Editing a minibinder against a DUF952 domain-containing protein

The starting design is a 70-residue helical minibinder, and it has no reliably predicted way of sitting on its target, a DUF952 domain-containing protein from the bacterial candidate phyla. All structures and binding outcomes here come from computer prediction, and none has been measured.

Target sequence: MRTIIVTTTTDTWATAQKIGEYTQSTVDLRLEEVGFIHCTKPDQTVAMLNRRLKNRDDLLLLLVDVDKVVPEVKFEATQSGTPGLFPHIYGPLNVDAVYGTILPTKDSSGNFVASTVLSNL

Starting binder sequence: DALFDGDPGDPAFRARFERMVARVARDAPEAAAALRERFQWYLRKGFRRFNYAATRRFFARQGLILPDPD

Each candidate makes one edit to the template, meaning the best binder so far, and is compared with it. At first the template is the starting design.

Does editing Gln62 to Glu, in the binder's third helix, exceed, retain or fall short of the template's predicted binding? It falls short. The edit swaps a neutral amide for a negative charge on a side chain of similar size. Neither version finds a dependable position on the target, so no contact can be blamed. Gln62 stays.

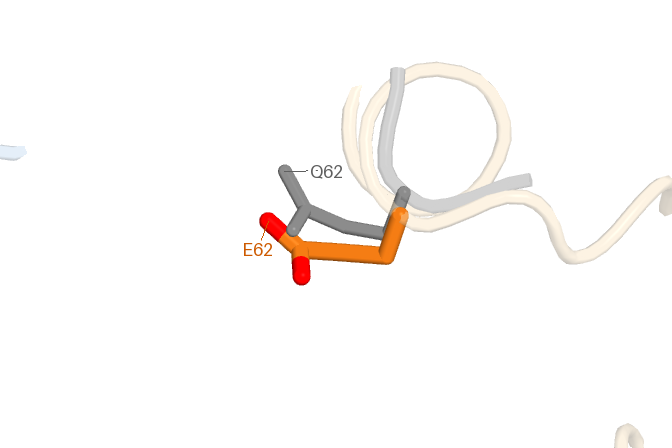
Gln62 to Glu, with no target residue near enough to draw; close-ups show the old side chain in gray, the new one in orange and target residues in blue. Dashes in these pictures mark polar contacts in a single prediction; the discussion ignores those that don't recur across predictions.

True or false: editing Phe47 to Gly, in the loop between the binder's second and third helices, changes predicted binding very little. False; it deteriorates. Glycine gives up the whole aromatic side chain and makes the backbone more flexible. Either could be costly, but placement is uncertain before and after, and the edit is dropped.

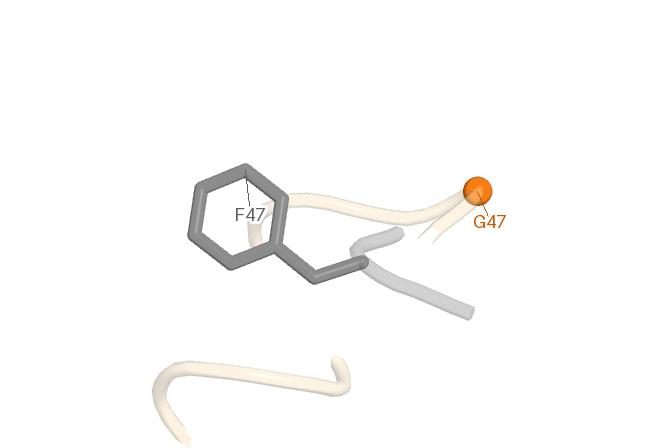
Phe47 to Gly, with no target residue within drawing distance.

Does editing Phe47 to Asn reduce predicted binding? Yes, it does. A small polar amide replaces a large nonpolar ring, and the binder still has no settled position from which to read contacts. The template is unchanged.

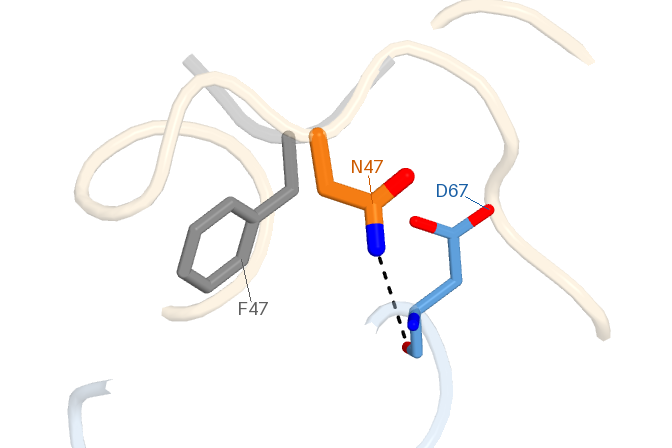
Phe47 to Asn, shown with the target's Asp67.

Relative to the template, is the Phe47 to Gln candidate expected to bind more tightly or more loosely? More loosely. Glutamine reaches one carbon farther than asparagine but is just as polar. With the binder's placement again unresolved, contacts offer no explanation, and Phe47 remains.

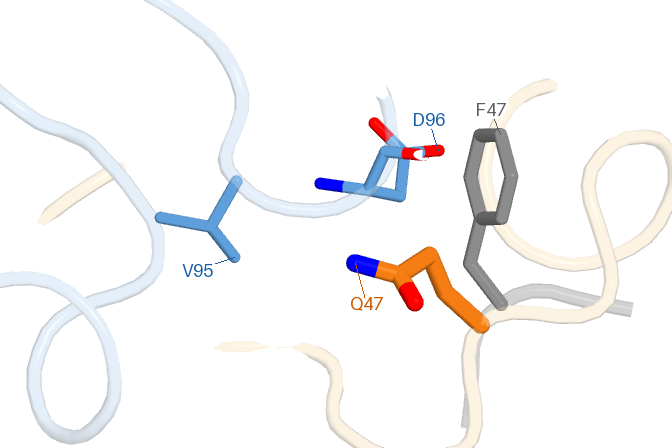
Phe47 to Gln, shown with the target's Val95 and Asp96.

What happens to predicted binding on editing Phe47 to Met? It goes down. Methionine is nonpolar, but flexible where phenylalanine is flat and rigid, so greasiness alone seems not to be enough here. That is a tentative reading, since this candidate cannot be placed with confidence either. It is set aside.

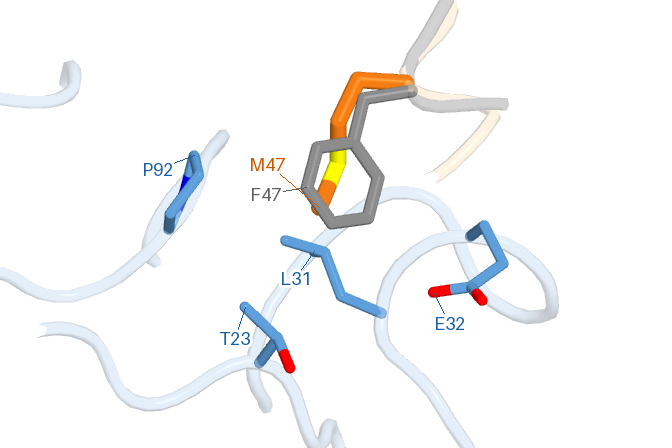
Phe47 to Met, shown with the target's Thr23, Leu31, Glu32 and Pro92.

Does editing Phe58 to Leu, in the third helix, exceed, retain or fall short of the template's modelled binding? It exceeds it. The binder now takes up a defined position, with Leu58 resting against the target's Gly20 and Glu21. Glycine has no side chain and leaves the backbone exposed, and a compact leucine may fit against that surface more easily than a bulky ring. This candidate becomes the template.

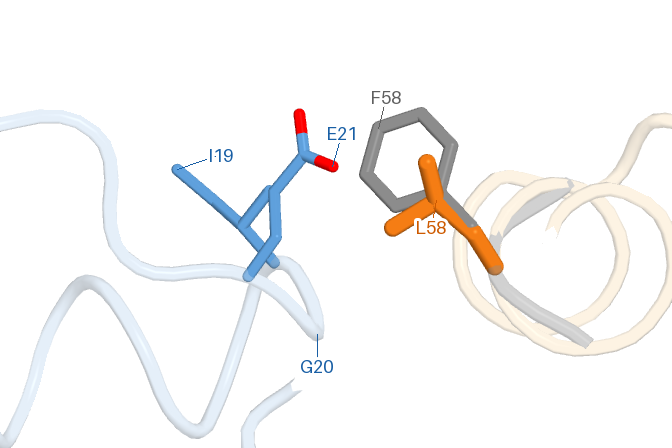
Phe58 to Leu, shown with the target's Ile19, Gly20 and Glu21.

True or false: editing Arg49 to Met, in the binder's loop, makes little difference to predicted binding. False; it worsens. Both side chains lie against the target's Pro71 and Glu72, so the contacts do not account for the drop. Arginine's positive charge may be useful near the acidic Glu72, even without a salt bridge. Arg49 is kept.

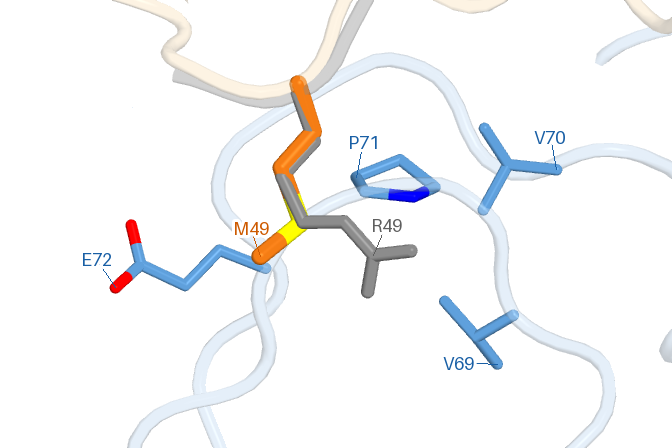
Arg49 to Met, shown with the target's Val69, Val70, Pro71 and Glu72.

Does editing Glu37 to Trp, in the second helix, reduce predicted binding? Yes, it reduces it. Neither residue makes lasting contact with the target, so the interface does not explain the result. A large aromatic group without a partner may simply suit this position less well than a soluble, helix-friendly glutamate. The edit is dropped.

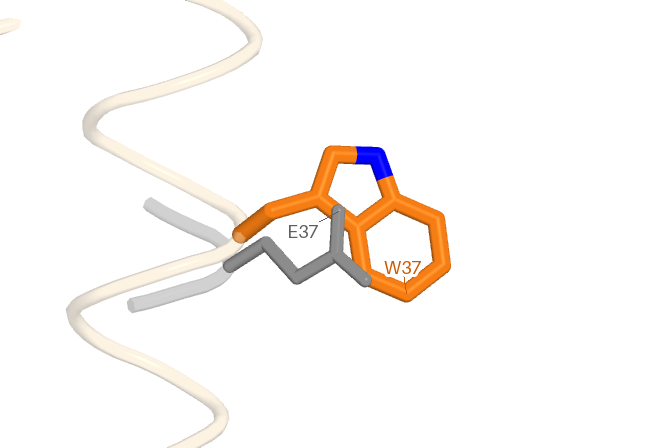
Glu37 to Trp, with no target residue close enough to appear.

Is the candidate with Asn51 to Phe, in the binder's loop, predicted to be a tighter or a looser binder? Much looser. Asn51 only grazes the target's Val70, and with phenylalanine the binder loses its defined position. A nonpolar neighbor does not guarantee room for a ring, and the small polar asparagine may also help shape the loop. Asn51 stays.

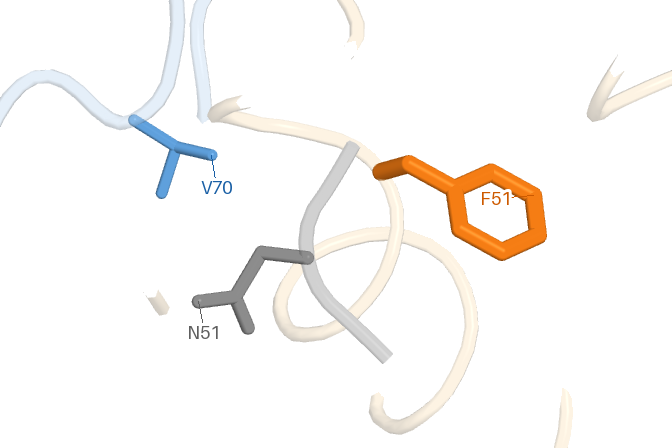
Asn51 to Phe, overlaid on the template's pose and shown with the target's Val70.

What happens to modelled binding on editing Phe47 to Leu? It falls sharply. In the current template, Phe47 nestles against the target's Leu31, Tyr90, Gly91 and Pro92, whereas the leucine candidate has no dependable placement. Flat rings pair well with proline and with the backbone at glycine, and a smaller, branched side chain probably cannot cover the same patch. Phe47 is retained.

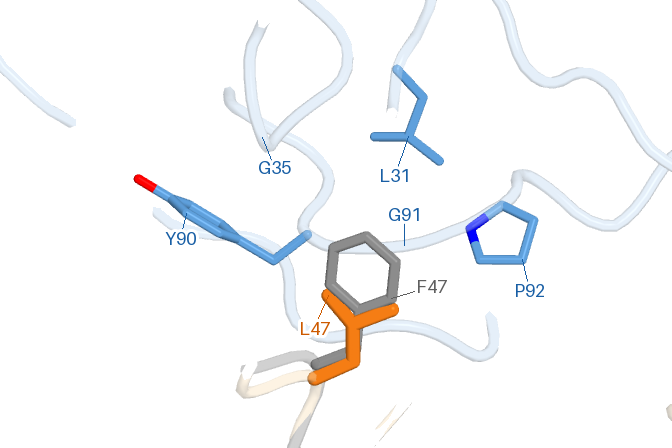
Phe47 to Leu, shown with the target's Leu31, Gly35, Tyr90, Gly91 and Pro92.

Does editing Phe47 to Ile exceed, retain or fall short of the template's predicted binding? It falls far short. The ring's contacts with the target's Leu31 and Tyr90 to Pro92 again give way to an uncertain placement. Isoleucine is strongly hydrophobic, which reinforces the inference that shape matters at this position. The template stands.

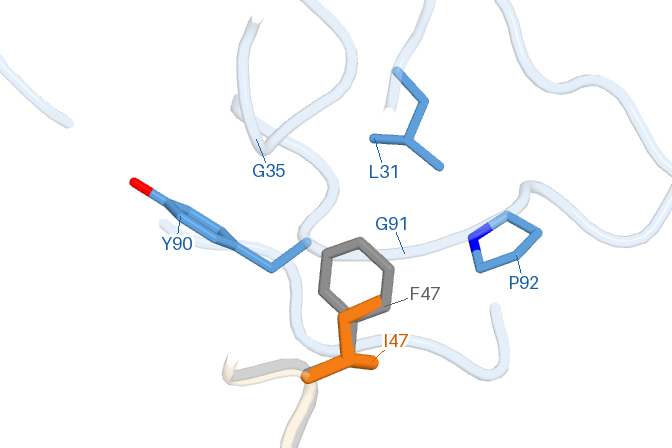
Phe47 to Ile, shown with the target's Leu31, Gly35, Tyr90, Gly91 and Pro92.

True or false: editing Arg38 to Glu, in the second helix, leaves predicted binding about the same. False; it deteriorates greatly. Arg38 forms a salt bridge with the target's Glu21, and after the edit the binder no longer settles in one place. Reversing the charge probably turns that attraction into repulsion. Arg38 is kept.

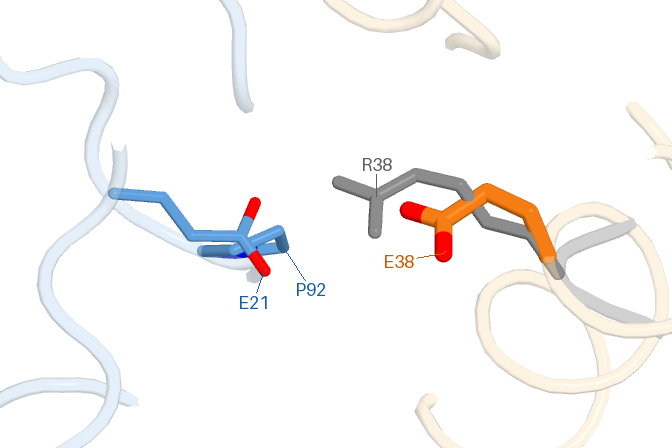
Arg38 to Glu, overlaid on the template's pose and shown with the target's Glu21 and Pro92.

Does editing Arg61 to Met, in the third helix, reduce computed binding? Yes, by a large margin. Arg61 hydrogen-bonds to the backbone of the target's Gln17 and leans on Gly20, while the methionine candidate cannot be reliably placed. Methionine resembles arginine's nonpolar stem but has no donor at its tip, suggesting that the hydrogen bond helps hold the binder in position. Arg61 remains.

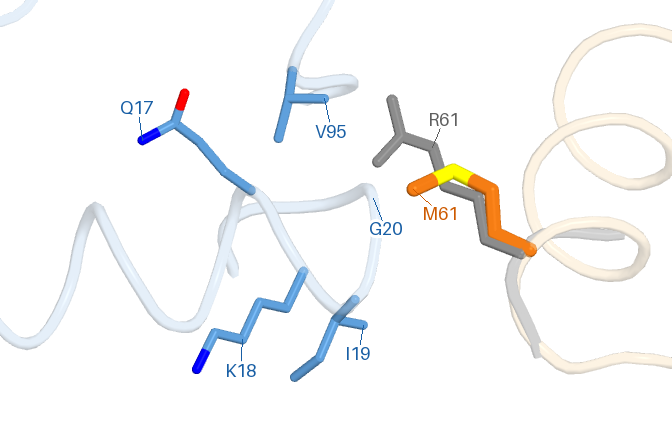
Arg61 to Met, overlaid on the template's pose and shown with the target's Gln17, Lys18, Ile19, Gly20 and Val95.

Relative to the template, is the Arg38 to Lys candidate expected to be tighter or looser? Looser, though the loss is milder than with glutamate. Lysine keeps the salt bridge to the target's Glu21, so positive charge appears to be only part of the requirement. Arginine's longer reach and broad guanidinium group may engage the carboxylate better. The edit is not carried forward.

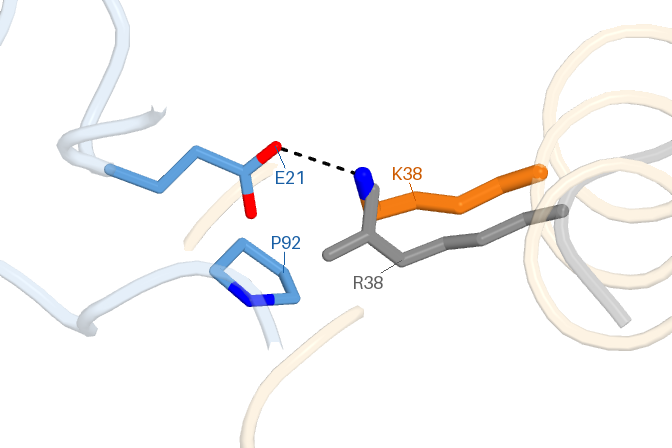
Arg38 to Lys, shown with the target's Glu21 and Pro92.

What happens to predicted binding on editing Arg48 to Thr, in the binder's loop? It goes down. Both residues merely brush the target's Glu72, but in the candidate the neighboring Arg49 loses its contact with the target's Pro71. Threonine, branched close to the backbone, may shift the loop, and it also removes a positive charge near Glu72. Arg48 stays.

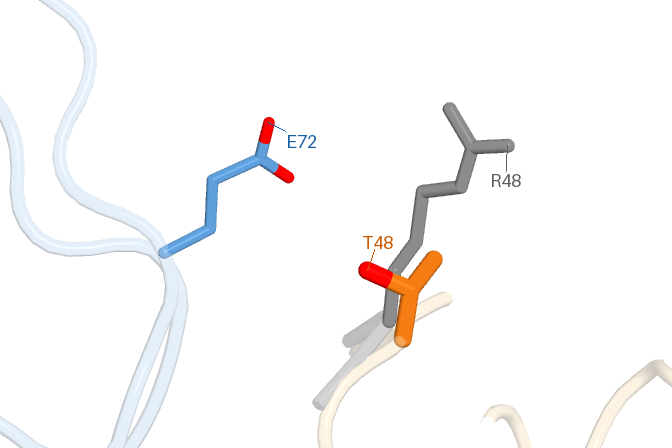
Arg48 to Thr, shown with the target's Glu72.

Does editing Gln62 to His exceed, retain or fall short of the template's predicted binding? It exceeds it. Gln62 makes only glancing contact with the target's Ile19, whereas His62 sits against that residue and hydrogen-bonds to its backbone. The imidazole ring offers both a flat surface and a hydrogen-bonding nitrogen, which probably explains the gain. The template now carries Leu58 and His62.

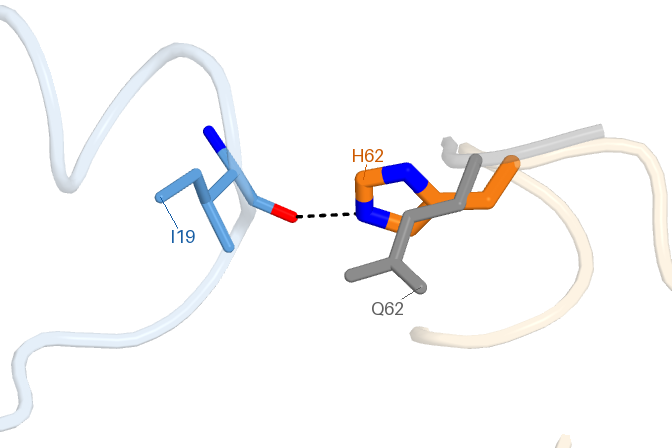
Gln62 to His, shown with the target's Ile19.

True or false: on this updated template, editing Glu37 to Trp changes predicted binding very little. False; it deteriorates badly. Glu37 still has no regular partner on the target, yet with tryptophan the binder's placement becomes uncertain. No direct contact explains this, so the effect may act through the binder's own structure. Glu37 is kept.

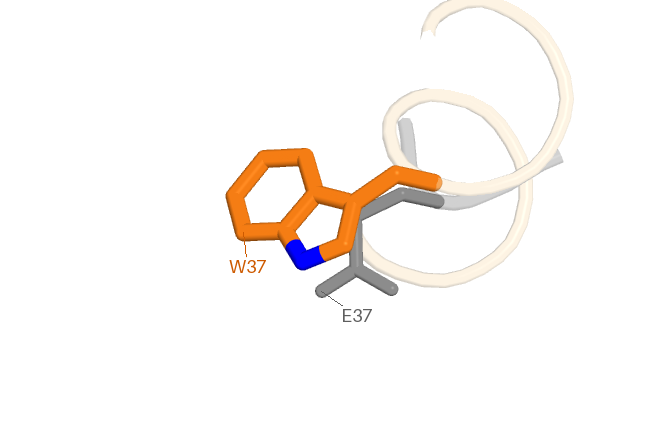
Glu37 to Trp on the His62 template, with no target residue near enough to draw.

Does editing Phe47 to Tyr reduce predicted binding? Yes, steeply. Tyrosine touches the same target residues, Leu31, Tyr90, Gly91 and Pro92, and the binder's Arg57 even gains a salt bridge with the target's Asp96. The contacts therefore do not explain the loss. Perhaps the added hydroxyl is poorly accommodated in a site that suits a plain nonpolar ring. Phe47 remains.

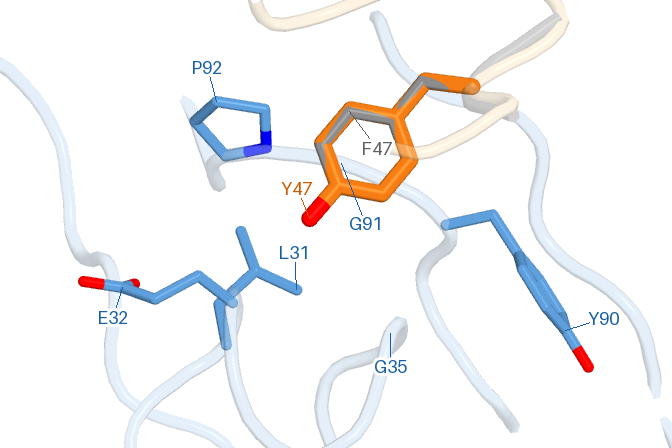
Phe47 to Tyr, shown with the target's Leu31, Glu32, Gly35, Tyr90, Gly91 and Pro92.

Is the candidate with Lys45 to Leu, in the second helix, predicted to be a tighter or a looser binder? Much tighter. Lys45 lies against the target's Glu32 and hydrogen-bonds to its backbone, while Leu45 keeps the contact and gives up the bond. The contacts alone do not explain so large a gain. Leucine may supply the useful nonpolar surface with less flexibility and no charge to pull out of water, and it also suits a helix. This candidate becomes the template.

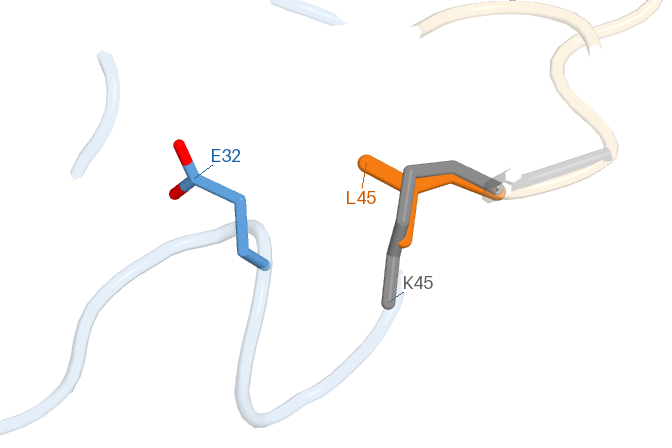
Lys45 to Leu, shown with the target's Glu32.

The best design overall combines Phe58 to Leu, Gln62 to His and Lys45 to Leu. It is predicted to bind far better than the starting design, with a confidently modelled interface.

Final binder sequence: DALFDGDPGDPAFRARFERMVARVARDAPEAAAALRERFQWYLRLGFRRFNYAATRRLFARHGLILPDPD

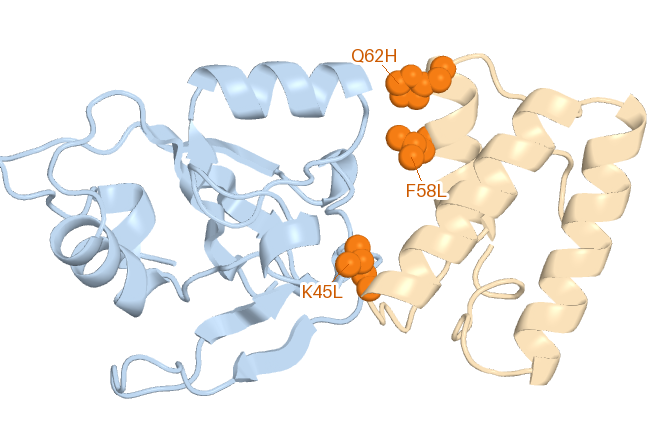
The whole final complex, with the target in pale blue, the binder in pale orange and the side chains that differ from the start as orange spheres.

The predictions favor a binder that covers the target's patch of Leu31, Glu32 and Tyr90 to Pro92 with largely nonpolar side chains. Position 47 calls for phenylalanine, which outperforms every smaller, polar, aliphatic or hydroxyl-bearing replacement tried, and position 45 does better with leucine than lysine. The binder's Trp41 also touches Leu31, Glu32 and Pro92, and its Tyr42 touches Pro92, although neither is tested by an edit.

Along the target's stretch from Gln17 to Glu21, the predictions favor close fit and well-placed polar groups. The binder's Arg38 pairs with Glu21, its compact Leu58 rests on Gly20 and Glu21, and its Arg61 and His62 hydrogen-bond to the backbone of Gln17 and Ile19 respectively. Near the target's Val70 to Glu72, the binder's loop does better keeping Arg48, Arg49 and the small Asn51, with the untested Ala54 also meeting Val70.

The changes to avoid, by these predictions, are replacing Phe47, giving up the arginines at 38, 48, 49 or 61, putting an acid at 38 or 62, and adding a bulky ring at 37 or 51.